Substitutions in a minibinder against a Moranbacteria HMA domain-containing protein

Target, an HMA domain-containing protein from Candidatus Moranbacteria, or possibly one domain of it: MVGCCGCLSLPAEGNPDGPCLISFEFERLGRKVVIMKHGGECVECAEERFRAVFEKYEGVFITVEGGKISVDRSYYLTAKETHHSYAKEMDMLLEALNVRV

Starting design, a 77-residue minibinder: SAERVQRLRMRLTRLVYNAAKKNGVRSADEAFALLRDEIAEIRRELAEEVGSGRRAYRMVRRNVRKTVRIYRRLQRQ

Co-folded model of the target and the binder:
Amino acid sequence: MVGCCGCLSLPAEGNPDGPCLISFEFERLGRKVVIMKHGGECVECAEERFRAVFEKYEGVFITVEGGKISVDRSYYLTAKETHHSYAKEMDMLLEALNVRV
Amino acid sequence: SAERVQRLRMRLTRLVYNAAKKNGVRSADEAFALLRDEIAEIRRELAEEVGSGRRAYRMVRRNVRKTVRIYRRLQRQ
Repeated sequence: MVGCCGCLSLPAEGNPDGPCLISFEFERLGRKVVIMKHGGECVECAEERFRAVFEKYEGVFITVEGGKISVDRSYYLTAKETHHSYAKEMDMLLEALNVRV
Repeated sequence: SAERVQRLRMRLTRLVYNAAKKNGVRSADEAFALLRDEIAEIRRELAEEVGSGRRAYRMVRRNVRKTVRIYRRLQRQ
């Protein structure tokens, strides 16, 4: 069943619930973001997962003001090296937000 | 939970980073001295999450040492 997915790409034949890229309007910035939906995850769940990650790091190394994103580069680099387990999530967040550090 | 542990570790990293940047903390010992009460609170919360005070202490000590060391190294570049 393809029903809850607004996938930008269709899953491969034989794996209809596979991971895919999705696009949605991110209310905090008033623009689209692109993320990877997990296999078996609905679009709505993937969007909420992204919002949870954004909330986690807002006020930590990213700040949003008037629809613009600011990144504390010194903290971001320090935190990434202090906790390698967070590095992937932080980098994926910045990629989805289309922010260059 | 793993999520709560991650948030506590990030909170600790921010706290130590701010001390290094704003107060000139140069070592883990200085950070512990300056931030005693704040670190103790995070340590208690972390101990609840991981079920071990000893493990929480080690995690905090490592986090503080790494944060100070890494910040200072990056400032020298």

The site is largely helical. On the target it includes E55 to Y57, a loop from E58 to F61, and a stretch from D72 to M90 that mixes tyrosines and aliphatic side chains with polar and acidic ones. The starting binder meets it with two helices. Helix 1 presents E3, Q6, R9, M10, T13, R14 and Y17, while helix 3 presents K66, I70, R73 and L74.

All structures and outcomes here are computed, with predicted complexes judged at their interface, and none is measured. Each round makes one or more substitutions in the binder and compares the result with the parent sequence, the highest-ranked design up to that point. Substitutions are carried forward only when the variant ranks better.

Round 1. Y71->L replaces a helix 3 tyrosine that only grazes the target's S74 and T78. The variant ranks worse. Its position on the target cannot be modelled reliably, and the tyrosine's faint contacts do not explain the loss. The ring may help support the binder's own fold.

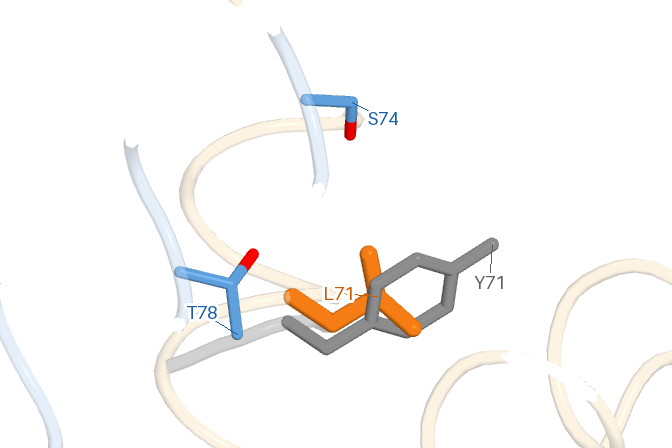
Y71->L beside target residues S74 and T78, with the old side chain in gray, the new one in orange and the target's residues in blue. Here and below, any dashes link polar atoms that lie close in one sampled model; a bond that most other predictions lack is treated as absent in the text.

Round 2. L74->V shortens a helix 3 leucine that rests against the target's L77 and T78. Predicted affinity decreases, and the placement of the binder becomes uncertain. Valine is still hydrophobic, but it has less reach and is less comfortable in a helix, either of which could weaken this contact.

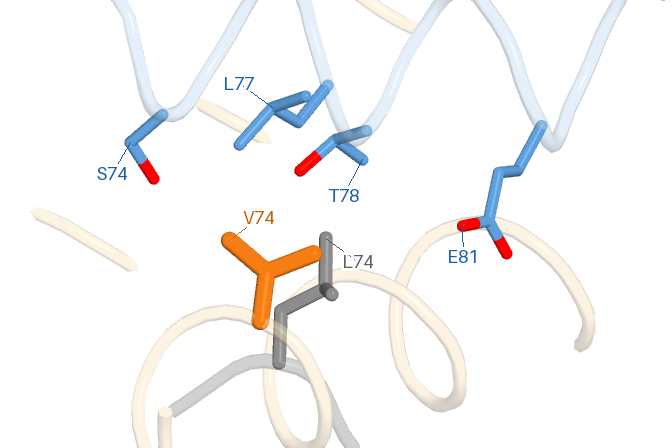
L74->V with the target's S74, L77, T78 and E81.

Round 3. R9->W and Y71->Q are made together. R9, on helix 1, lies against the target's H83 and hydrogen bonds to it, while Y71 sits at the fringe of the site. The pair ranks worse, with no dependable model of the complex. Tryptophan may be unable to reproduce the long, flexible arginine's bond, but changing Y71 alone is already costly in round 1, so the loss cannot be assigned to position 9.

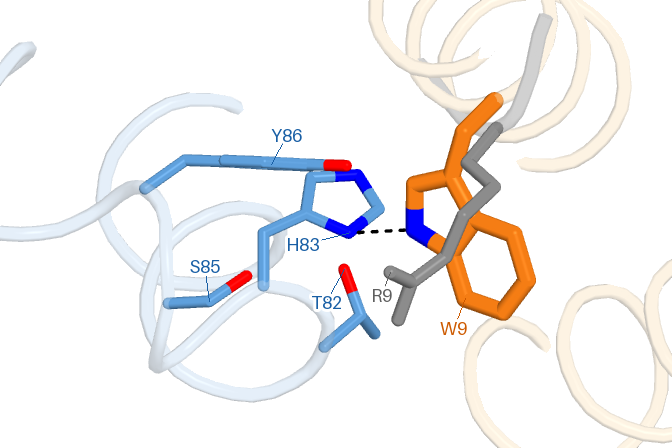
R9->W near T82, H83, S85 and Y86 of the target.

Round 4. Y17->I alters a helix 1 tyrosine that hydrogen bonds to the target's S74 and lies against S74, Y75 and T78. This design is predicted to bind more weakly, and its docking is unresolved. Isoleucine offers neither a flat ring nor a hydrogen-bonding group, and this partly polar surface probably rewards one or both.

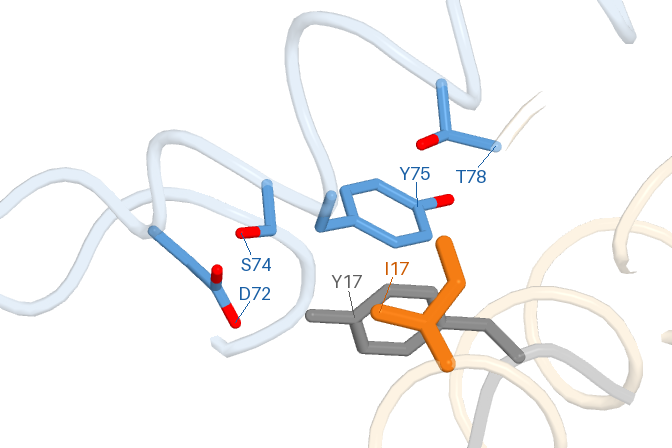
Y17->I and the target's D72, S74, Y75 and T78.

Round 5. M10->R puts a positive charge in the middle of helix 1's binding face, where methionine touches the target's H83 and Y86. Predicted affinity decreases sharply. No trustworthy bound arrangement emerges. The target's surface here includes V60, A79 and aromatic rings, so a likely cause is the cost of taking a charged group out of water without an acidic partner.

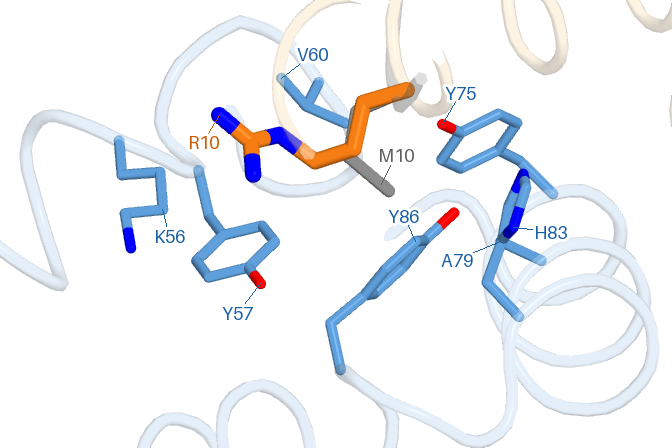
M10->R among target residues K56, Y57, V60, Y75, A79, H83 and Y86.

Round 6. N63->M changes a helix 3 asparagine in marginal contact with the target's T82 and H83. The ranking is essentially unchanged, and the parent sequence stays. Methionine does settle against both residues, while the binder's Q6 gains a hydrogen bond to the target's H83 and loses a backbone one to Y86. Extra contact at this edge appears to be worth little.

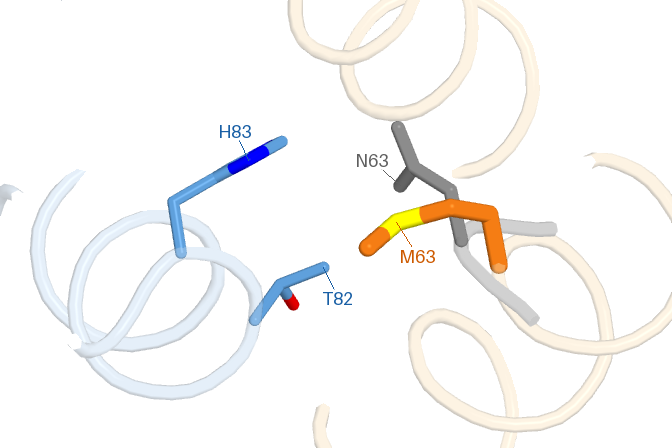
N63->M next to the target's T82 and H83.

Round 7. M10->T puts a short, polar side chain in place of the methionine that meets the target's H83 and Y86. The design ranks far worse and has no well-defined position on the target. Threonine carries no charge, so charge cannot be the only way to upset this position. It probably leaves nonpolar space unfilled, and its branched shape suits a helix poorly.

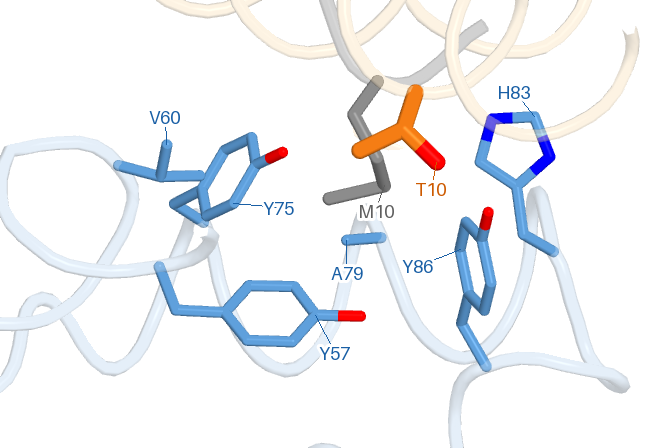
M10->T with Y57, V60, Y75, A79, H83 and Y86 of the target.

Round 8. L74->N exchanges the leucine lying against the target's L77 and T78 for a polar residue of similar size. Weaker binding is predicted, and the modelled complex is again unreliable. Taken with round 2, this suggests that the position needs both leucine's reach and its nonpolar character, since an amide is a poor partner for the target's L77.

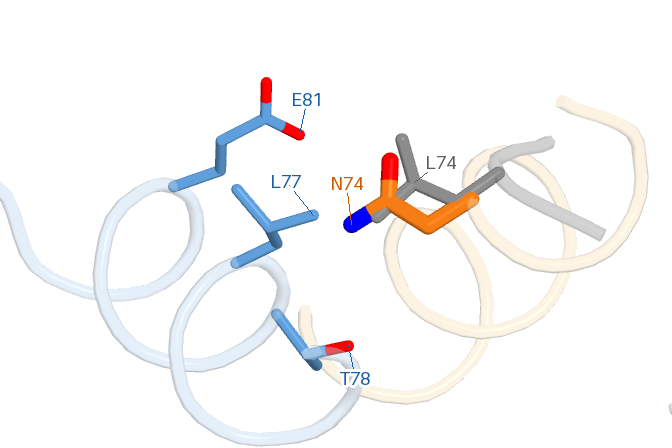
L74->N facing target residues L77, T78 and E81.

Round 9. N63->F places an aromatic ring where asparagine just brushes the target's T82 and H83. The variant ranks worse, with its binding mode left in doubt. Because flexible methionine is tolerated here, the trouble is more plausibly the ring's rigid bulk than its hydrophobicity.

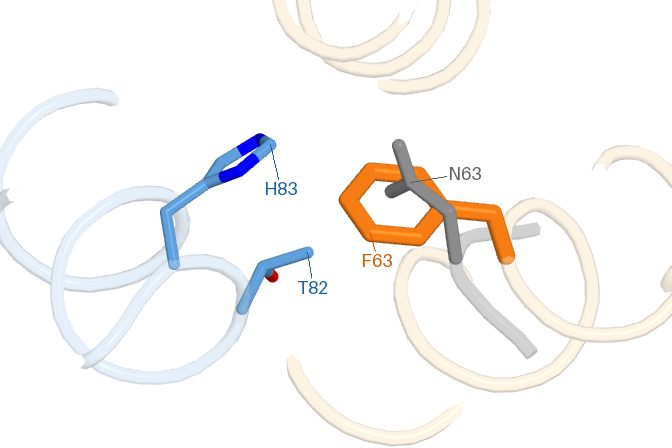
N63->F alongside the target's T82 and H83.

Round 10. R14->Q and I70->P affect both binding helices. R14 hydrogen bonds to the backbone of the target's V60, forms a salt bridge with D72 and lies along Y75, while I70 sits against the target's T78, E81 and T82. Predicted affinity falls steeply, and the binder cannot be placed with any certainty. Glutamine lacks arginine's charge and length, and proline is likely to distort helix 3. Either could do the damage, and this round does not separate them.

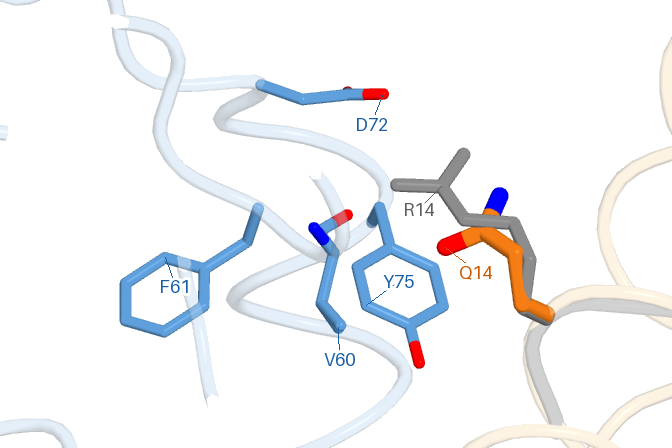
R14->Q, with the variant superimposed on the parent's pose, near the target's V60, F61, D72 and Y75.

Round 11. R73->Q and Q75->S both fall near the end of helix 3. R73 forms a salt bridge with the target's E81, and Q75 only skims the target's S74. Together they are predicted to weaken binding, and no reliable complex is obtained. Loss of the charge pair is the more obvious explanation, though serine's low preference for helices could contribute.

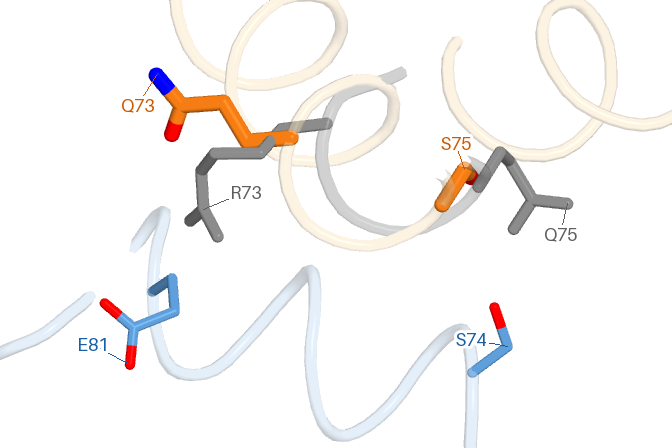
R73->Q and Q75->S with target residues S74 and E81.

Round 12. Y17->H and I70->V each reduce the size of an interface side chain. Y17 hydrogen bonds to the target's S74 and contacts Y75 and T78, and I70 contacts the target's T78, E81 and T82. Predicted affinity increases, and this variant becomes the parent sequence. H17 keeps the tyrosine's contacts and adds a hydrogen bond to the backbone of the target's Y75. V70 still meets T78 and E81 but no longer T82. A compact polar ring may suit this spot, which would agree with round 4, but neither substitution is tested alone and the gain belongs to the pair.

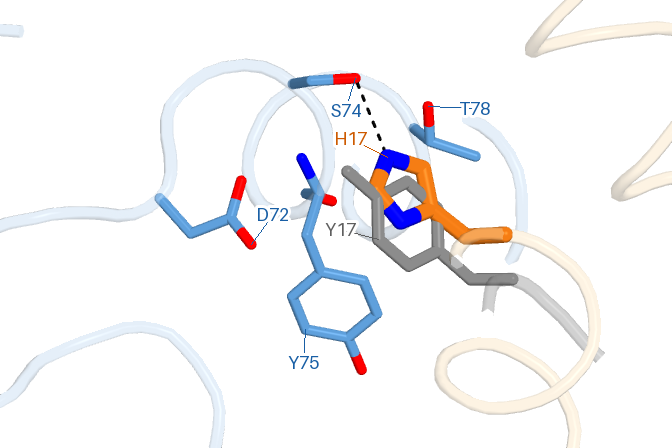
Y17->H with the target's D72, S74, Y75 and T78.

Round 13. M10->A cuts the side chain back to a methyl group. In the current parent, M10 touches the target's H83 and Y86, and its backbone hydrogen bonds to the target's Y75. The variant is predicted to bind much more weakly and lacks a convincing docked position. Alanine is uncharged and favors helices, so the simplest inference is that the position needs nonpolar volume.

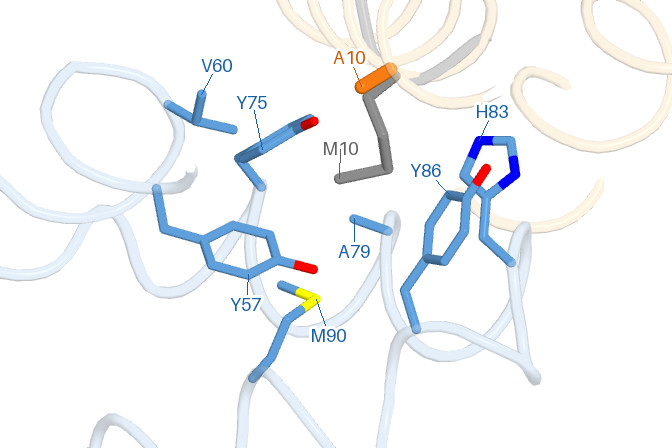
M10->A, overlaid on the parent's pose, among the target's Y57, V60, Y75, A79, H83, Y86 and M90.

Round 14. K21->I replaces a helix 1 lysine that makes only slight contact with the target's D72 and S74. Predicted affinity holds about level, so the substitution is not kept. Isoleucine finds no consistent partner, and the binder's T13 loses its packing against the target's T82 and H83. In this parent, the lysine seems to contribute little.

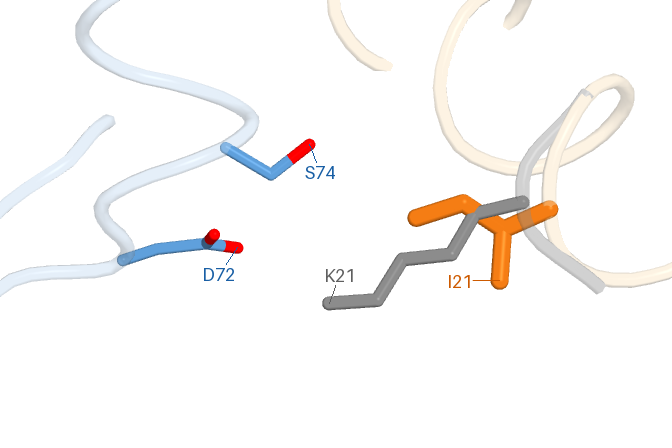
K21->I near D72 and S74 of the target.

Round 15. M10->F introduces an aromatic ring in place of the methionine that contacts the target's H83 and Y86. The design ranks far better and takes over as the parent sequence. F10 retains those contacts and the backbone hydrogen bond to Y75, and it also reaches the target's V60, A79 and M90. The binder's T13 gives up its packing against T82 and H83, a loss also seen without penalty in round 14. The ring appears to fill a hydrophobic pocket that methionine only partly occupies. That reading fits the other variants here, since alanine and threonine are too small and arginine is charged.

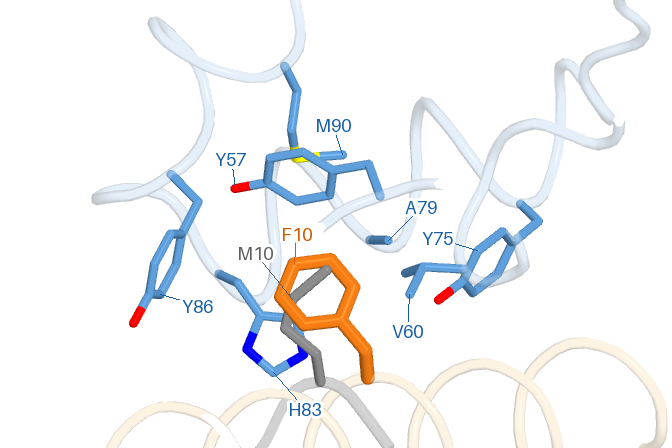
M10->F among the target's Y57, V60, Y75, A79, H83, Y86 and M90.

Round 16. N63->D adds a negative charge where asparagine lightly touches the target's T82 and H83. There is no appreciable change in rank, and N63 stays. Aspartate's contacts are just as faint. With methionine also neutral and phenylalanine unfavorable, the position seems fairly indifferent to polarity but less tolerant of a bulky ring.

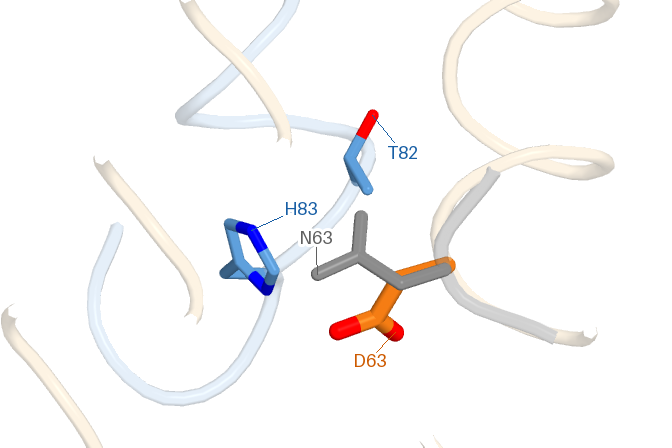
N63->D beside target residues T82 and H83.

Round 17. R14->A removes most of an arginine that, in this parent, hydrogen bonds to the backbone of the target's V60 and lies against Y75. Predicted affinity decreases. Alanine still touches Y75, but the bond to V60 is gone. The arginine's long reach to that loop is probably what matters, and this single substitution shows its value in a way that round 10 cannot.

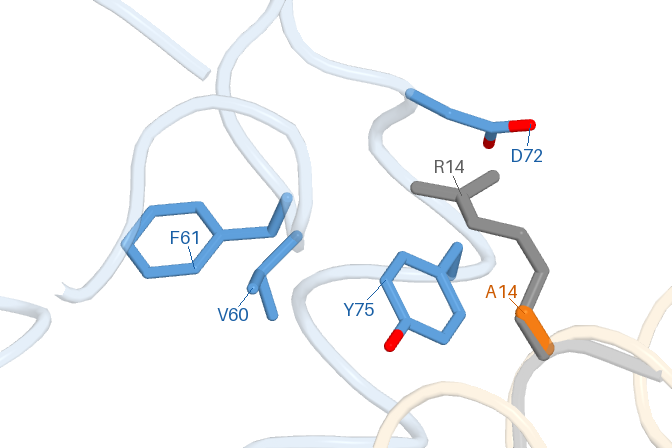
R14->A with the target's V60, F61, D72 and Y75.

Round 18. T13->L enlarges a helix 1 threonine that sits against the target's Y75 and A79 and hydrogen bonds to H83. The variant ranks much worse. Leucine touches all of these residues but cannot make the hydrogen bond, and the binder's F10 loses contact with the target's A79. The larger side chain probably both deprives H83 of a polar partner and keeps the neighboring phenylalanine from seating fully.

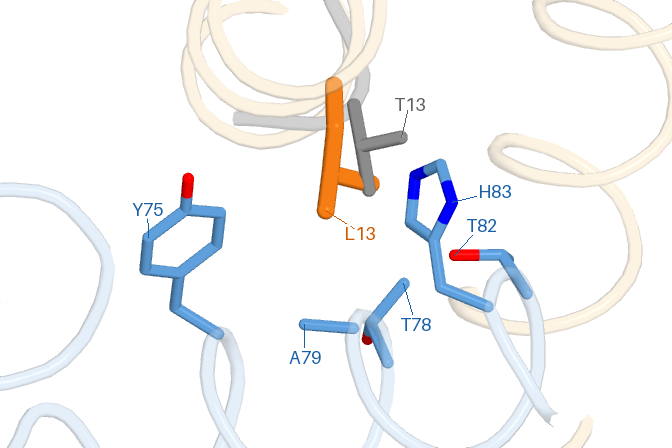
T13->L among Y75, T78, A79, T82 and H83 of the target.

Round 19. Q6->M replaces a helix 1 glutamine that now contacts only the target's Y86. The design is predicted to bind more tightly and becomes the parent sequence. M6 lies against both K56 and Y86 of the target. The binder's R7 also gains contact with V60 and hydrogen bonds to the backbone of E55 and E58. Methionine plausibly suits the tyrosine ring and the aliphatic stem of the lysine, though some of the benefit may come indirectly through R7.

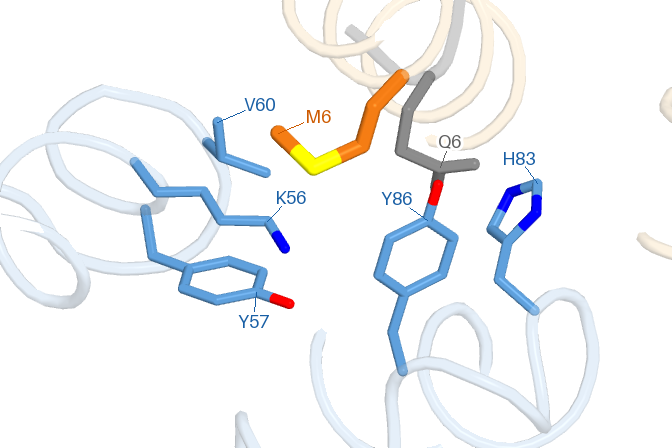
Q6->M with target residues K56, Y57, V60, H83 and Y86.

The best design overall carries Q6->M, M10->F, Y17->H and I70->V. It ranks far better than the starting design, and its interface is predicted with confidence.

Final design: SAERVMRLRFRLTRLVHNAAKKNGVRSADEAFALLRDEIAEIRRELAEEVGSGRRAYRMVRRNVRKTVRVYRRLQRQ

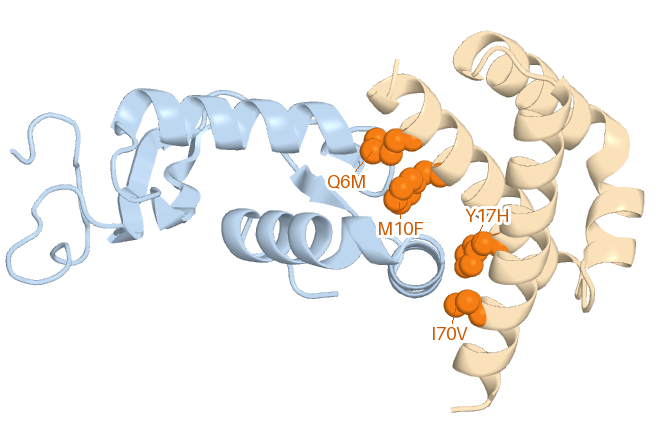
The whole final complex, with the target in pale blue, the binder in pale orange and the side chains that differ from the start as orange spheres.

The predictions favor a binder anchored by helix 1, with a large nonpolar side chain at position 10. Phenylalanine is the best of those tried, fitting among the target's V60, A79, H83, Y86 and M90, while small or charged residues are strongly disfavored. Methionine at position 6 extends the nonpolar contact to the target's K56 and Y86.

Around that anchor, the models favor polar groups that reach specific partners. Position 13 is best kept small and able to hydrogen bond to the target's H83, and position 14 suits an arginine that reaches the V60 backbone. Position 17 favors a hydrogen-bonding ring beside the target's S74 and Y75, with histidine supported only in combination with V70. The binder's R7 and R9 add hydrogen bonds to the target's backbone around E55 to E58 and to H83, although neither is tested alone.

On helix 3, the predictions favor leucine at 74 against the target's L77 and retention of Y71. A small aliphatic residue at 70 and an arginine at 73 opposite the target's E81 are consistent with the results, but rest on paired substitutions. Positions 21 and 63 offer no gain in the variants tried, although K21 pairs with the target's D72 in the final model. The changes to avoid are shrinking or charging the anchor, crowding it from position 13, stripping the polar groups from 14 or 17, and putting a bulky ring at 63 or, most likely, a proline within helix 3.